Side-chain replacements in a minibinder against a bacterial GrpB family protein

The starting design was a 70-residue, three-helix minibinder directed at a bacterial protein of the GrpB family. All structures and binding effects described here were computed, and none was measured.

Target sequence: MTDSPSPIVIEPSNPNWLILFQSEAALIQSVIGSYITSIEHIGSTAVPGLAAKPVIDILIGVQRVADSPLFLPPLTALGYIYRPEFESELPERRYLLKMKDGKHTHHLHIVESTTQFFRKELAFRDYLRMHPETAEAYATLKYELAKKFGSDRAGYTDAKTAFIQDVLGKTTQ

Starting binder sequence: MKPDEDLTPEERRDRRRYFRARALNRLIMERFGYDGSPREERERYKAETMAELGVTVEEFDDYVDSQDRY

Predicted starting complex, target first:
């Protein structure tokens, strides 16, 4: 492990992100499709034109998260690393990540389709897809915060909170 | 949340690493809030508190990334 912090990397929107999502979604569907009610591209890479960290966030809706002993092993066979300790704060979610060359490439968020987590993730994405001016403001904010915080990832993430909450508040109007 | 007795030794270790990272984040937030100022003091406090809690940069960044869902 290195104690040297990595800079916050925000890349311009890349149309290849959709292709990376579609390719990975097909793999996931092929191994656990019988458990899935939906599979969605979420996060900033799912919003056209929105600059983002180049990590593909995937939301997987399942009927019952209690089936995870059955659907997690096929995912780990695809190279995903299961992070059960994150359930300490979000017990409704199963979280996995995939890496290449020491860098995160994909994050899986697996929840029951009826959860508020599922609805909020999609509502945020859909709002930004429908409001390009808000997506542009978010990109501008992220570039500004990356400059201000440098390699302070906690400061960067925390400083986005007010913007995120404002958008989520608008999704209920 | 699963009780500790239902976890494997590896799962218990991973849970303890998670809670140390969360404790670091909460201490930073309590002292400095969301605006990140003053940056130099915040970074110094983070580094000192990481050493005290035995939290690595990688562990803390992983925790923070898990919180960055939007």
């Amino acid at each position: 492990m290195t104690d040297s912090p990595s800079p916050i990397v925000i890349e311009p929107s890349n149309p290849n992100w959709l292709i990376l999502f579609q390719s990975e979604a097909a793999l996931i569907q092929s191994v656990i499709g019988s458990y899935i009610t939906s599979i969605e591209h979420i996060g900033s890479t799912a919003v056209p034109g929105l600059a983002a960290k180049p990590v593909i966030d995937i939301l997987i809706g399942v009927q019952r998260v209690a089936d995870s002993p059955l659907f997690l092993p096929p995912l780990t066979a695809l190279g995903y690393i299961y992070r059960p300790e994150f359930e300490s704060e979000l017990p409704e979610r199963r979280y996995l990540l995939k890496m290449k060359d020491g860098k995160h490439t994909h994050h899986l968020h697996i929840v029951e389709s009826t959860t508020q987590f599922f609805r909020k993730e999609l509502a945020f994405r859909d709002y930004l897809r429908m409001h390009p001016e808000t997506a542009e403001a978010y990109a501008t904010l992220k570039y500004e915060l990356a400059k201000k915080f440098g390699s302070d990832r906690a400061g960067y993430t925390d400083a986005k909170t007010a913007f995120i909450q404002d958008v989520l508040g608008k999704t209920t109007q | 949340m699963k009780p500790d007795e239902d976890l494997t030794p590896e799962e218990r270790r991973d849970r303890r690493r998670y809670f140390r990272a969360r404790a670091l984040n909460r201490l930073i937030m309590e002292r400095f809030g969301y605006d990140g100022s003053p940056r130099e003091e915040r970074e110094r406090y983070k580094a000192e508190t990481m050493a005290e809690l035995g939290v690595t940069v990688e562990e803390f960044d992983d925790y923070v990334d898990s919180q960055d869902r939007y």

The binder's first helix lay against the target's helical stretch from Glu85 to Glu89, presenting Tyr18, Phe19 and Arg22. Its second helix approached the target's Phe149 and Asp152. The third helix and tail offered a row of aspartates to the target's Lys53, Arg83, Arg153 and Lys160, and the binder's terminal Tyr70 rested among the target's Glu121, Phe124 and Ile164. Each mutant was made from, and compared with, the best design then available, called the parent.

1. In the model, D62A appeared to leave the binder no better or worse at binding the target. Asp62, in the third helix, had formed a salt bridge with the target's Arg83, whereas alanine only grazed Arg83 and Phe86. The ion pair may have been worth little, or a new hydrogen bond from the binder's Asn25 to the target's Asp158 may have compensated. The parent was kept.

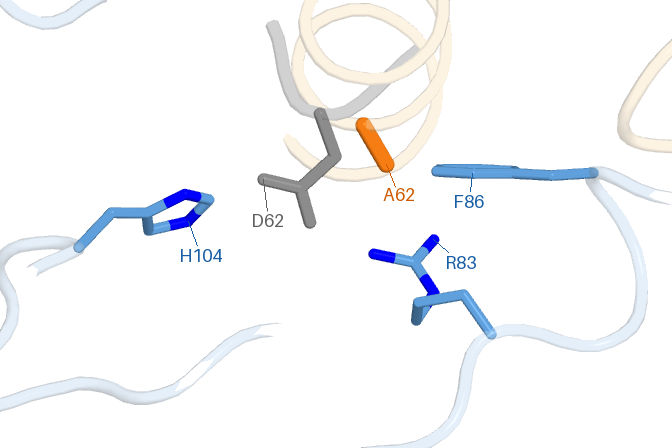
The D62A replacement beside the target's Arg83, Phe86 and His104, with the old side chain in gray, the new one in orange and target residues in blue. The close-ups each come from a single predicted structure, whose polar contacts are dashed; the text follows the consensus of the predictions, so the two can differ.

2. Carrying E11D/E43R, the binder was essentially unchanged in predicted binding. Arg43, in the second helix, removed a negative charge near the target's Asp152 and met the target's Asp3, while Asp11 in the first helix brushed the target's Pro84. However, the binder's Asp61 and Asp65 each lost a salt bridge, perhaps offsetting the relief of repulsion. Neither replacement was retained.

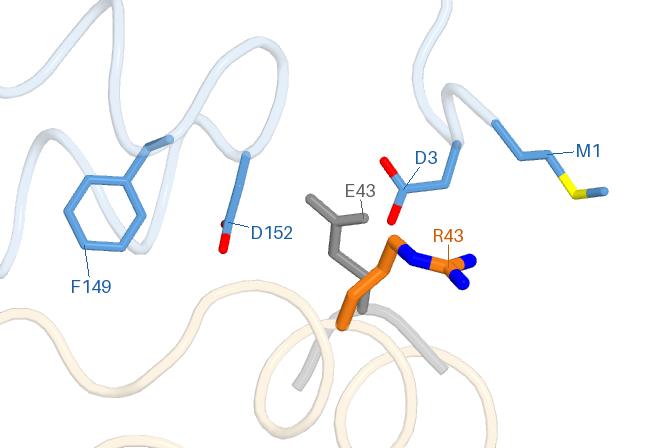
E43R with the target's Asp3, Phe149 and Asp152.

3. With V57P/D61N, the binder was expected to bind about as tightly as the parent. In the third helix, proline gave up the contact of Val57 with the target's Asp3, and neutral Asn61 lost the salt bridge to the target's Arg153. Neither interaction seemed essential, although a new hydrogen bond between the binder's Tyr70 and the target's Ser44, involving the backbone, could have masked a cost. The parent stood.

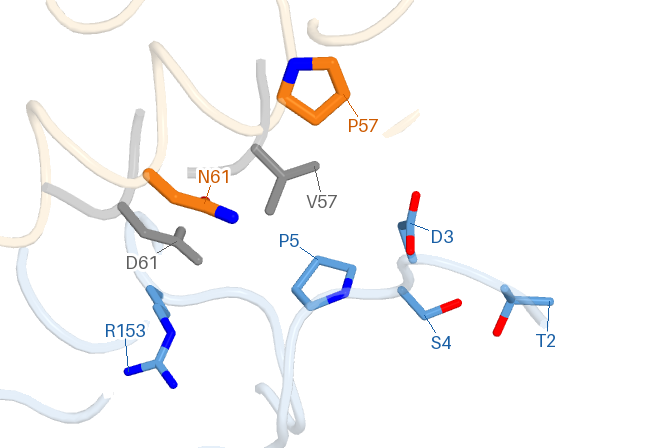
D61N and V57P with the target's Asp3, Pro5 and Arg153.

4. D68Q appeared to leave modelled binding much as it was. Asp68, in the tail, had formed salt bridges with the target's Lys53 and Lys160. Glutamine lost both but stayed against the target's Thr157 and hydrogen-bonded to it, suggesting that a neutral polar group could serve here. It was not carried forward.

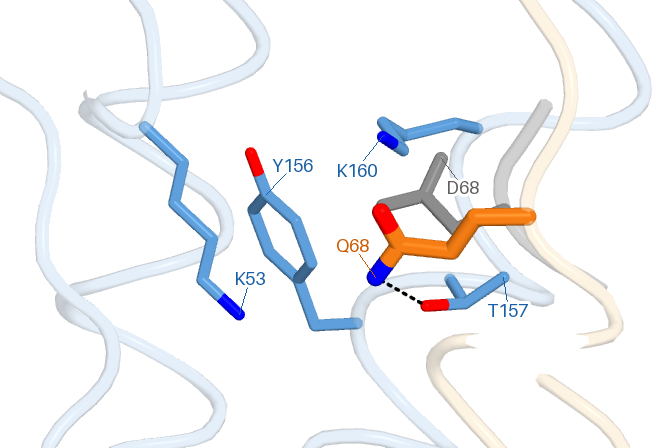
D68Q with the target's Lys53, Thr157 and Lys160.

5. Carrying D65E/S66V, the binder showed no clear change in predicted binding. At the end of the third helix, the longer Glu65 preserved the salt bridges to the target's Lys53 and Arg153 and reached its His104 and His107. Val66 added contact with the target's Tyr95. Meanwhile the binder's Tyr70 drew away from the target's Glu121 and Ile164, possibly cancelling these gains. The parent was kept.

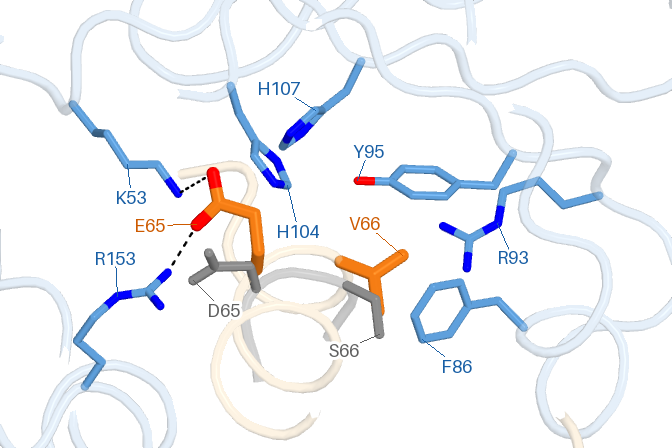
D65E and S66V with the target's Lys53, Phe86, Tyr95, His104, His107 and Arg153.

6. With D14K/D61R/R69M/Y70D, the binder was expected to bind far less tightly. No reliable bound arrangement emerged, so only the old contacts offered clues. Asp70 removed the ring that had lain against the target's Phe124 and Ile164 and would have put a negative charge near its Glu121. Arg61 would have faced the target's Arg153 with a like charge. Either might have outweighed any benefit of Lys14 near the target's Glu85 or Met69 near its Phe117. The mutant was discarded.

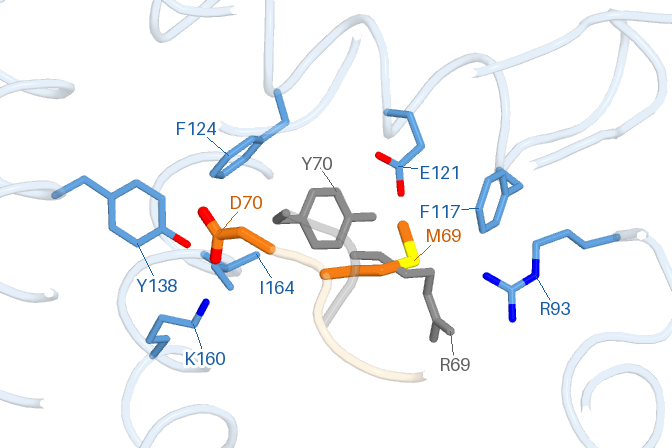
Y70D and R69M overlaid on the parent's pose, with the target's Arg93, Phe117, Glu121, Phe124 and Ile164.

7. In the model, E11Q/V57L left the binder better at binding the target. Glu11 had lacked a steady partner, but glutamine settled against the target's Pro84. Leu57 kept the contact with the target's Asp3, added a backbone hydrogen bond to it, and extended to Pro5. Both plausibly enlarged the edges of the interface, though their shares could not be separated. The gain came despite the loss of the salt bridge between the binder's Asp61 and the target's Arg153. This mutant became the parent.

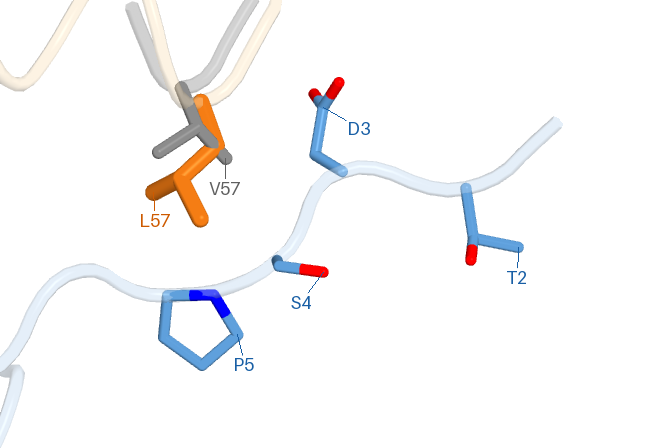
V57L with the target's Thr2, Asp3, Ser4 and Pro5.

8. Carrying R26P/D65N, the binder was severely impaired in predicted binding. The model could not place it with confidence. In the parent, Arg26 had paired with the target's Glu89, and Asp65 with its Lys53 and Arg153. Both charges were now gone, and proline, which lacks a backbone amide hydrogen, may also have disrupted the first helix. Either replacement could have been responsible, and neither was kept.

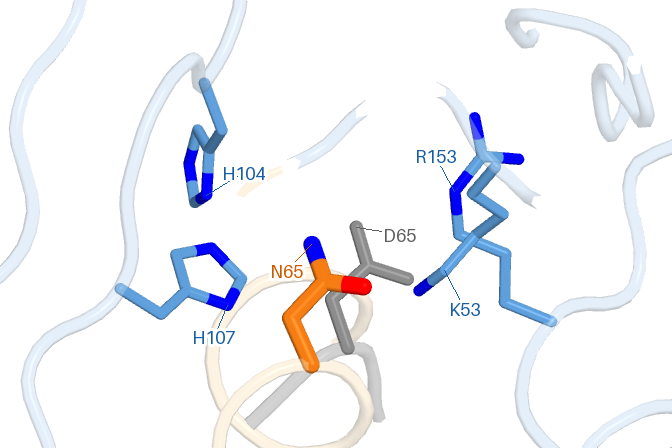
D65N with the target's Lys53, His104, His107 and Arg153.

9. With L57F/E58Q/D61I/Y70E, the binder was expected to bind much more weakly. Again there was no dependable model of the complex. The three changes in the third helix altered residues that had faced the target's Asp3, Pro5 and Arg153. Glu70, like Asp70 in mutant 6, offered a carboxylate to a largely hydrophobic site bordered by the target's Glu121. That shared feature cast suspicion on position 70 without isolating it. The parent was retained.

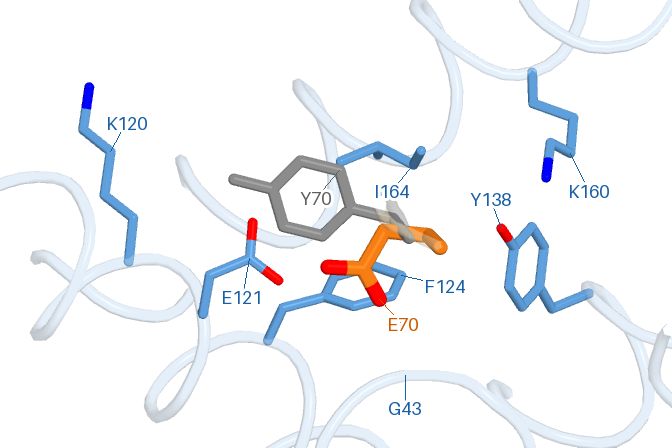
Y70E with the target's Glu121, Phe124, Tyr138 and Ile164.

10. D14Q/Y18D/F19R/Y70Q appeared to leave the binder worse at binding the target in the model. Gln14 removed a repulsion with the target's Glu85, but Asp18 brought a new negative charge to the same acidic stretch, and Arg19 lost the contact Phe19 had made with the target's Ser88. Gln70 kept the target neighbours of tyrosine and hydrogen-bonded to Glu121. Removing three aromatic rings probably reduced the buried surface, even where contacts persisted. The set was dropped.

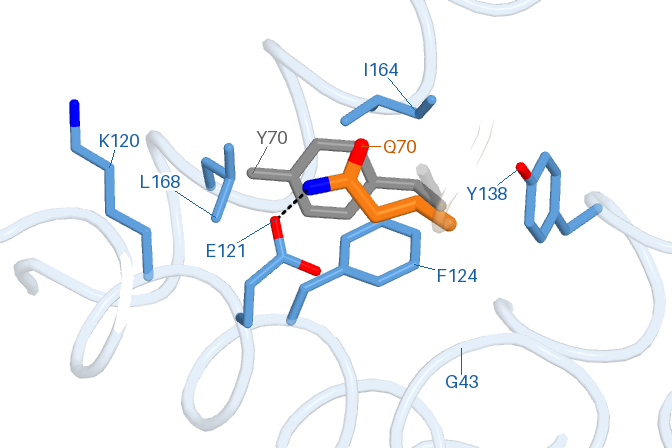
Y70Q with the target's Glu121, Phe124, Tyr138, Ile164 and Leu168.

11. Carrying F19R/R22W, the binder was about equal to the parent in predicted binding. Arg19 again found no steady partner. Trp22, also in the first helix, exchanged the salt bridge with the target's Glu89 for a hydrogen bond while still lying against it. New hydrogen bonds from the binder's Asp62 and Ser66 to the target's His104 and Tyr95, respectively, may have balanced the losses. The parent stood.

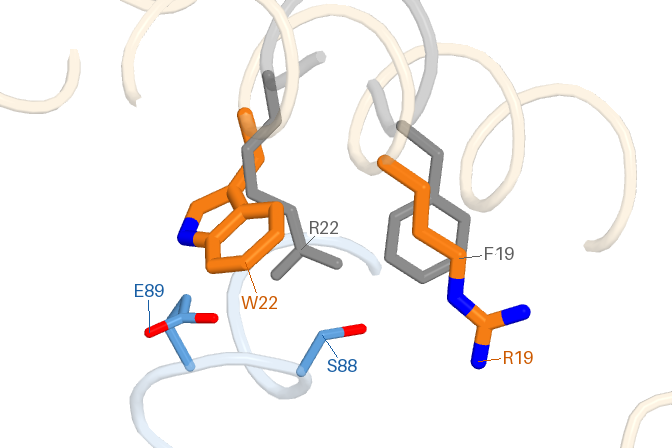
R22W and F19R with the target's Ser88 and Glu89.

12. With Y18F, the binder was expected to bind far more tightly. The hydroxyl of Tyr18 had hydrogen-bonded to the target's Glu89 in the starting design, but that bond was absent in the parent. Phenylalanine kept the contacts with the target's Glu85, Phe86 and Glu89 and added Ser88. Elsewhere, the binder's Tyr63 met the target's Phe86, and the two new hydrogen bonds of mutant 11 reappeared. Removing an apparently unpaired hydroxyl probably let both helices seat more closely around Phe86. This mutant became the parent.

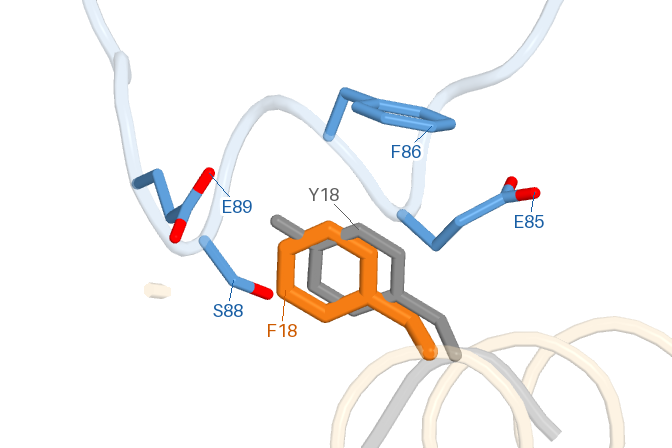
Y18F with the target's Glu85, Phe86, Ser88 and Glu89.

13. In the model, Y34N/F60V/Q67D/Y70T left the binder much worse at binding the target. Asn34, in a loop, kept only a glancing contact with the target's Asp158. In the third helix, Val60 no longer reached the target's Ala154, and Asp67 lost a hydrogen bond to its Glu89. Thr70 still touched the target's Phe124 but not Glu121 or Ile164. The smaller side chains seemed to thin the interface at several places at once, and none was retained.

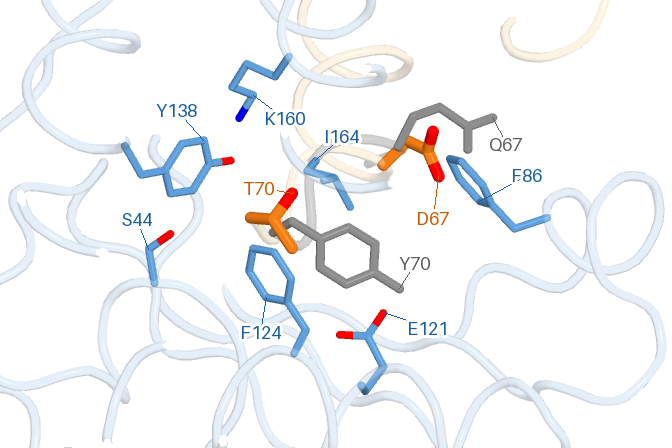
Y70T and Q67D with the target's Ser44, Phe86, Glu121, Phe124 and Ile164.

14. Carrying F19R alone, the binder was greatly impaired in predicted binding. Phe19 had rested against the target's Ser88, which arginine only skimmed, forming no salt bridge. The contacts of the binder's Tyr63 with the target's Phe86, and of Asp62 with its His104, also vanished. In this background, the ring apparently helped maintain the fit gained with Phe18. The parent was kept.

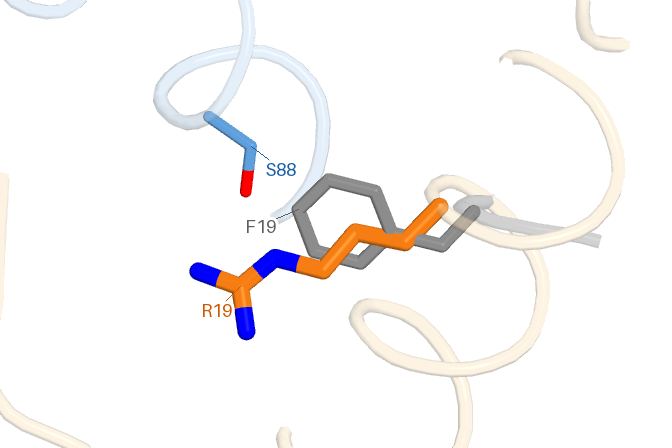
F19R with the target's Ser88.

15. With F19R/P38Q/M50F/R69E, the binder was expected to bind more tightly. Its pose shifted, and Arg19 now formed a salt bridge with the target's Glu89. The binder's Lys2 reached the target's Pro91, and Arg15 hydrogen-bonded to the backbone of the target's Ser88. Glu69, in the tail, ended a repulsion with the target's Arg93 but turned a salt bridge with its Glu121 into a like-charge encounter. Neither Gln38 in a loop nor Phe50 in the second helix made steady contact with the target. The contacts did not reveal which replacement moved the binder, but the contrast with mutant 14 suggested that Arg19 depended on its companions. All four entered the new parent.

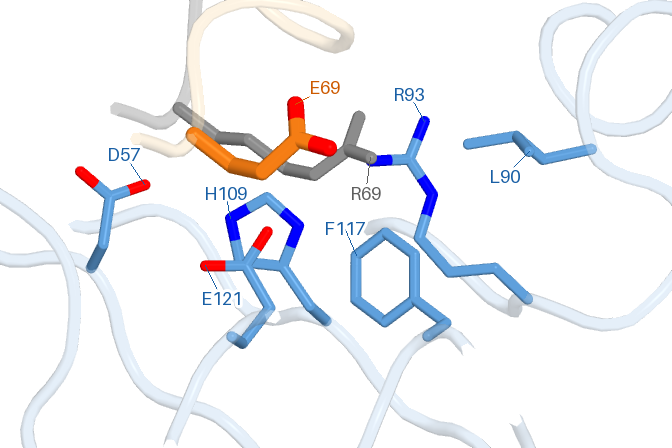
R69E with the target's Arg93, His109, Phe117 and Glu121.

16. L7S/R17Y appeared to weaken modelled binding. Leu7, in the opening loop, had lightly touched the target's Ser88 and Pro91, and Arg17, in the first helix, its Glu85. Neither new residue held a contact. Such marginal interactions explained the decline poorly, though lost charge attraction or altered support for the helix might have contributed. The parent was kept.

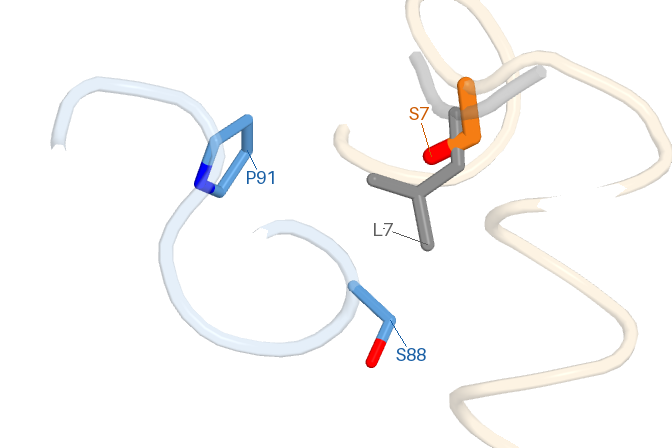
L7S with the target's Ser88 and Pro91.

The best design overall was mutant 15, which differed from the start by E11Q/Y18F/F19R/P38Q/M50F/V57L/R69E. It was predicted to bind far better than the starting design, and its interface was modelled with confidence.

Final binder sequence: MKPDEDLTPEQRRDRRRFRRARALNRLIMERFGYDGSQREERERYKAETFAELGVTLEEFDDYVDSQDEY

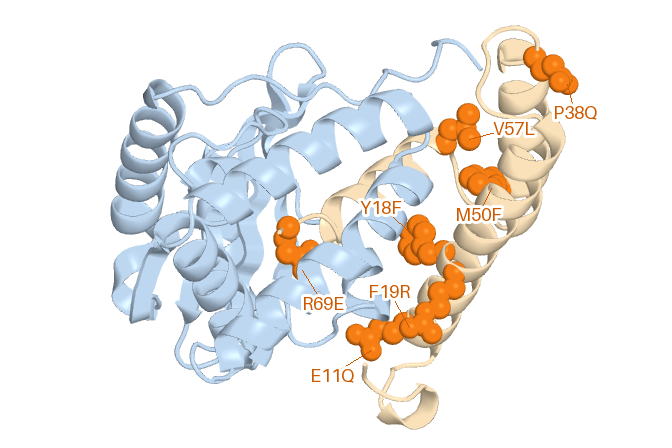
The final complex, with the target in pale blue, the binder in pale orange and the side chains that differ from the start as orange spheres.

The predictions favored a binder with aromatic side chains at two sites. One was the target's Phe86, met by the binder's Phe18 and Tyr63; phenylalanine in place of tyrosine at position 18 was the only gain traced to a single replacement. The other was the patch formed by the target's Phe124, Ile164 and Leu168, occupied by the binder's Tyr70. Every mutant with an acidic or smaller polar residue there fared worse, although each carried other changes. The binder's Phe60 and Tyr34 supplied further bulk near the target's Ala154 and Phe149, and were lost only in a mutant that fared poorly.

Between these sites, the predictions favored an acidic residue at binder position 65, facing the target's Lys53, while the salt bridges at positions 61, 62 and 68 appeared individually dispensable in the starting background. Gln11 and Leu57 were favored as a pair. Position 19 suited phenylalanine, or arginine in a pose that let it pair with the target's Glu89. The changes to avoid, on this computed evidence, were stripping rings from the interface, introducing charges without partners and, less certainly, placing proline within the first helix.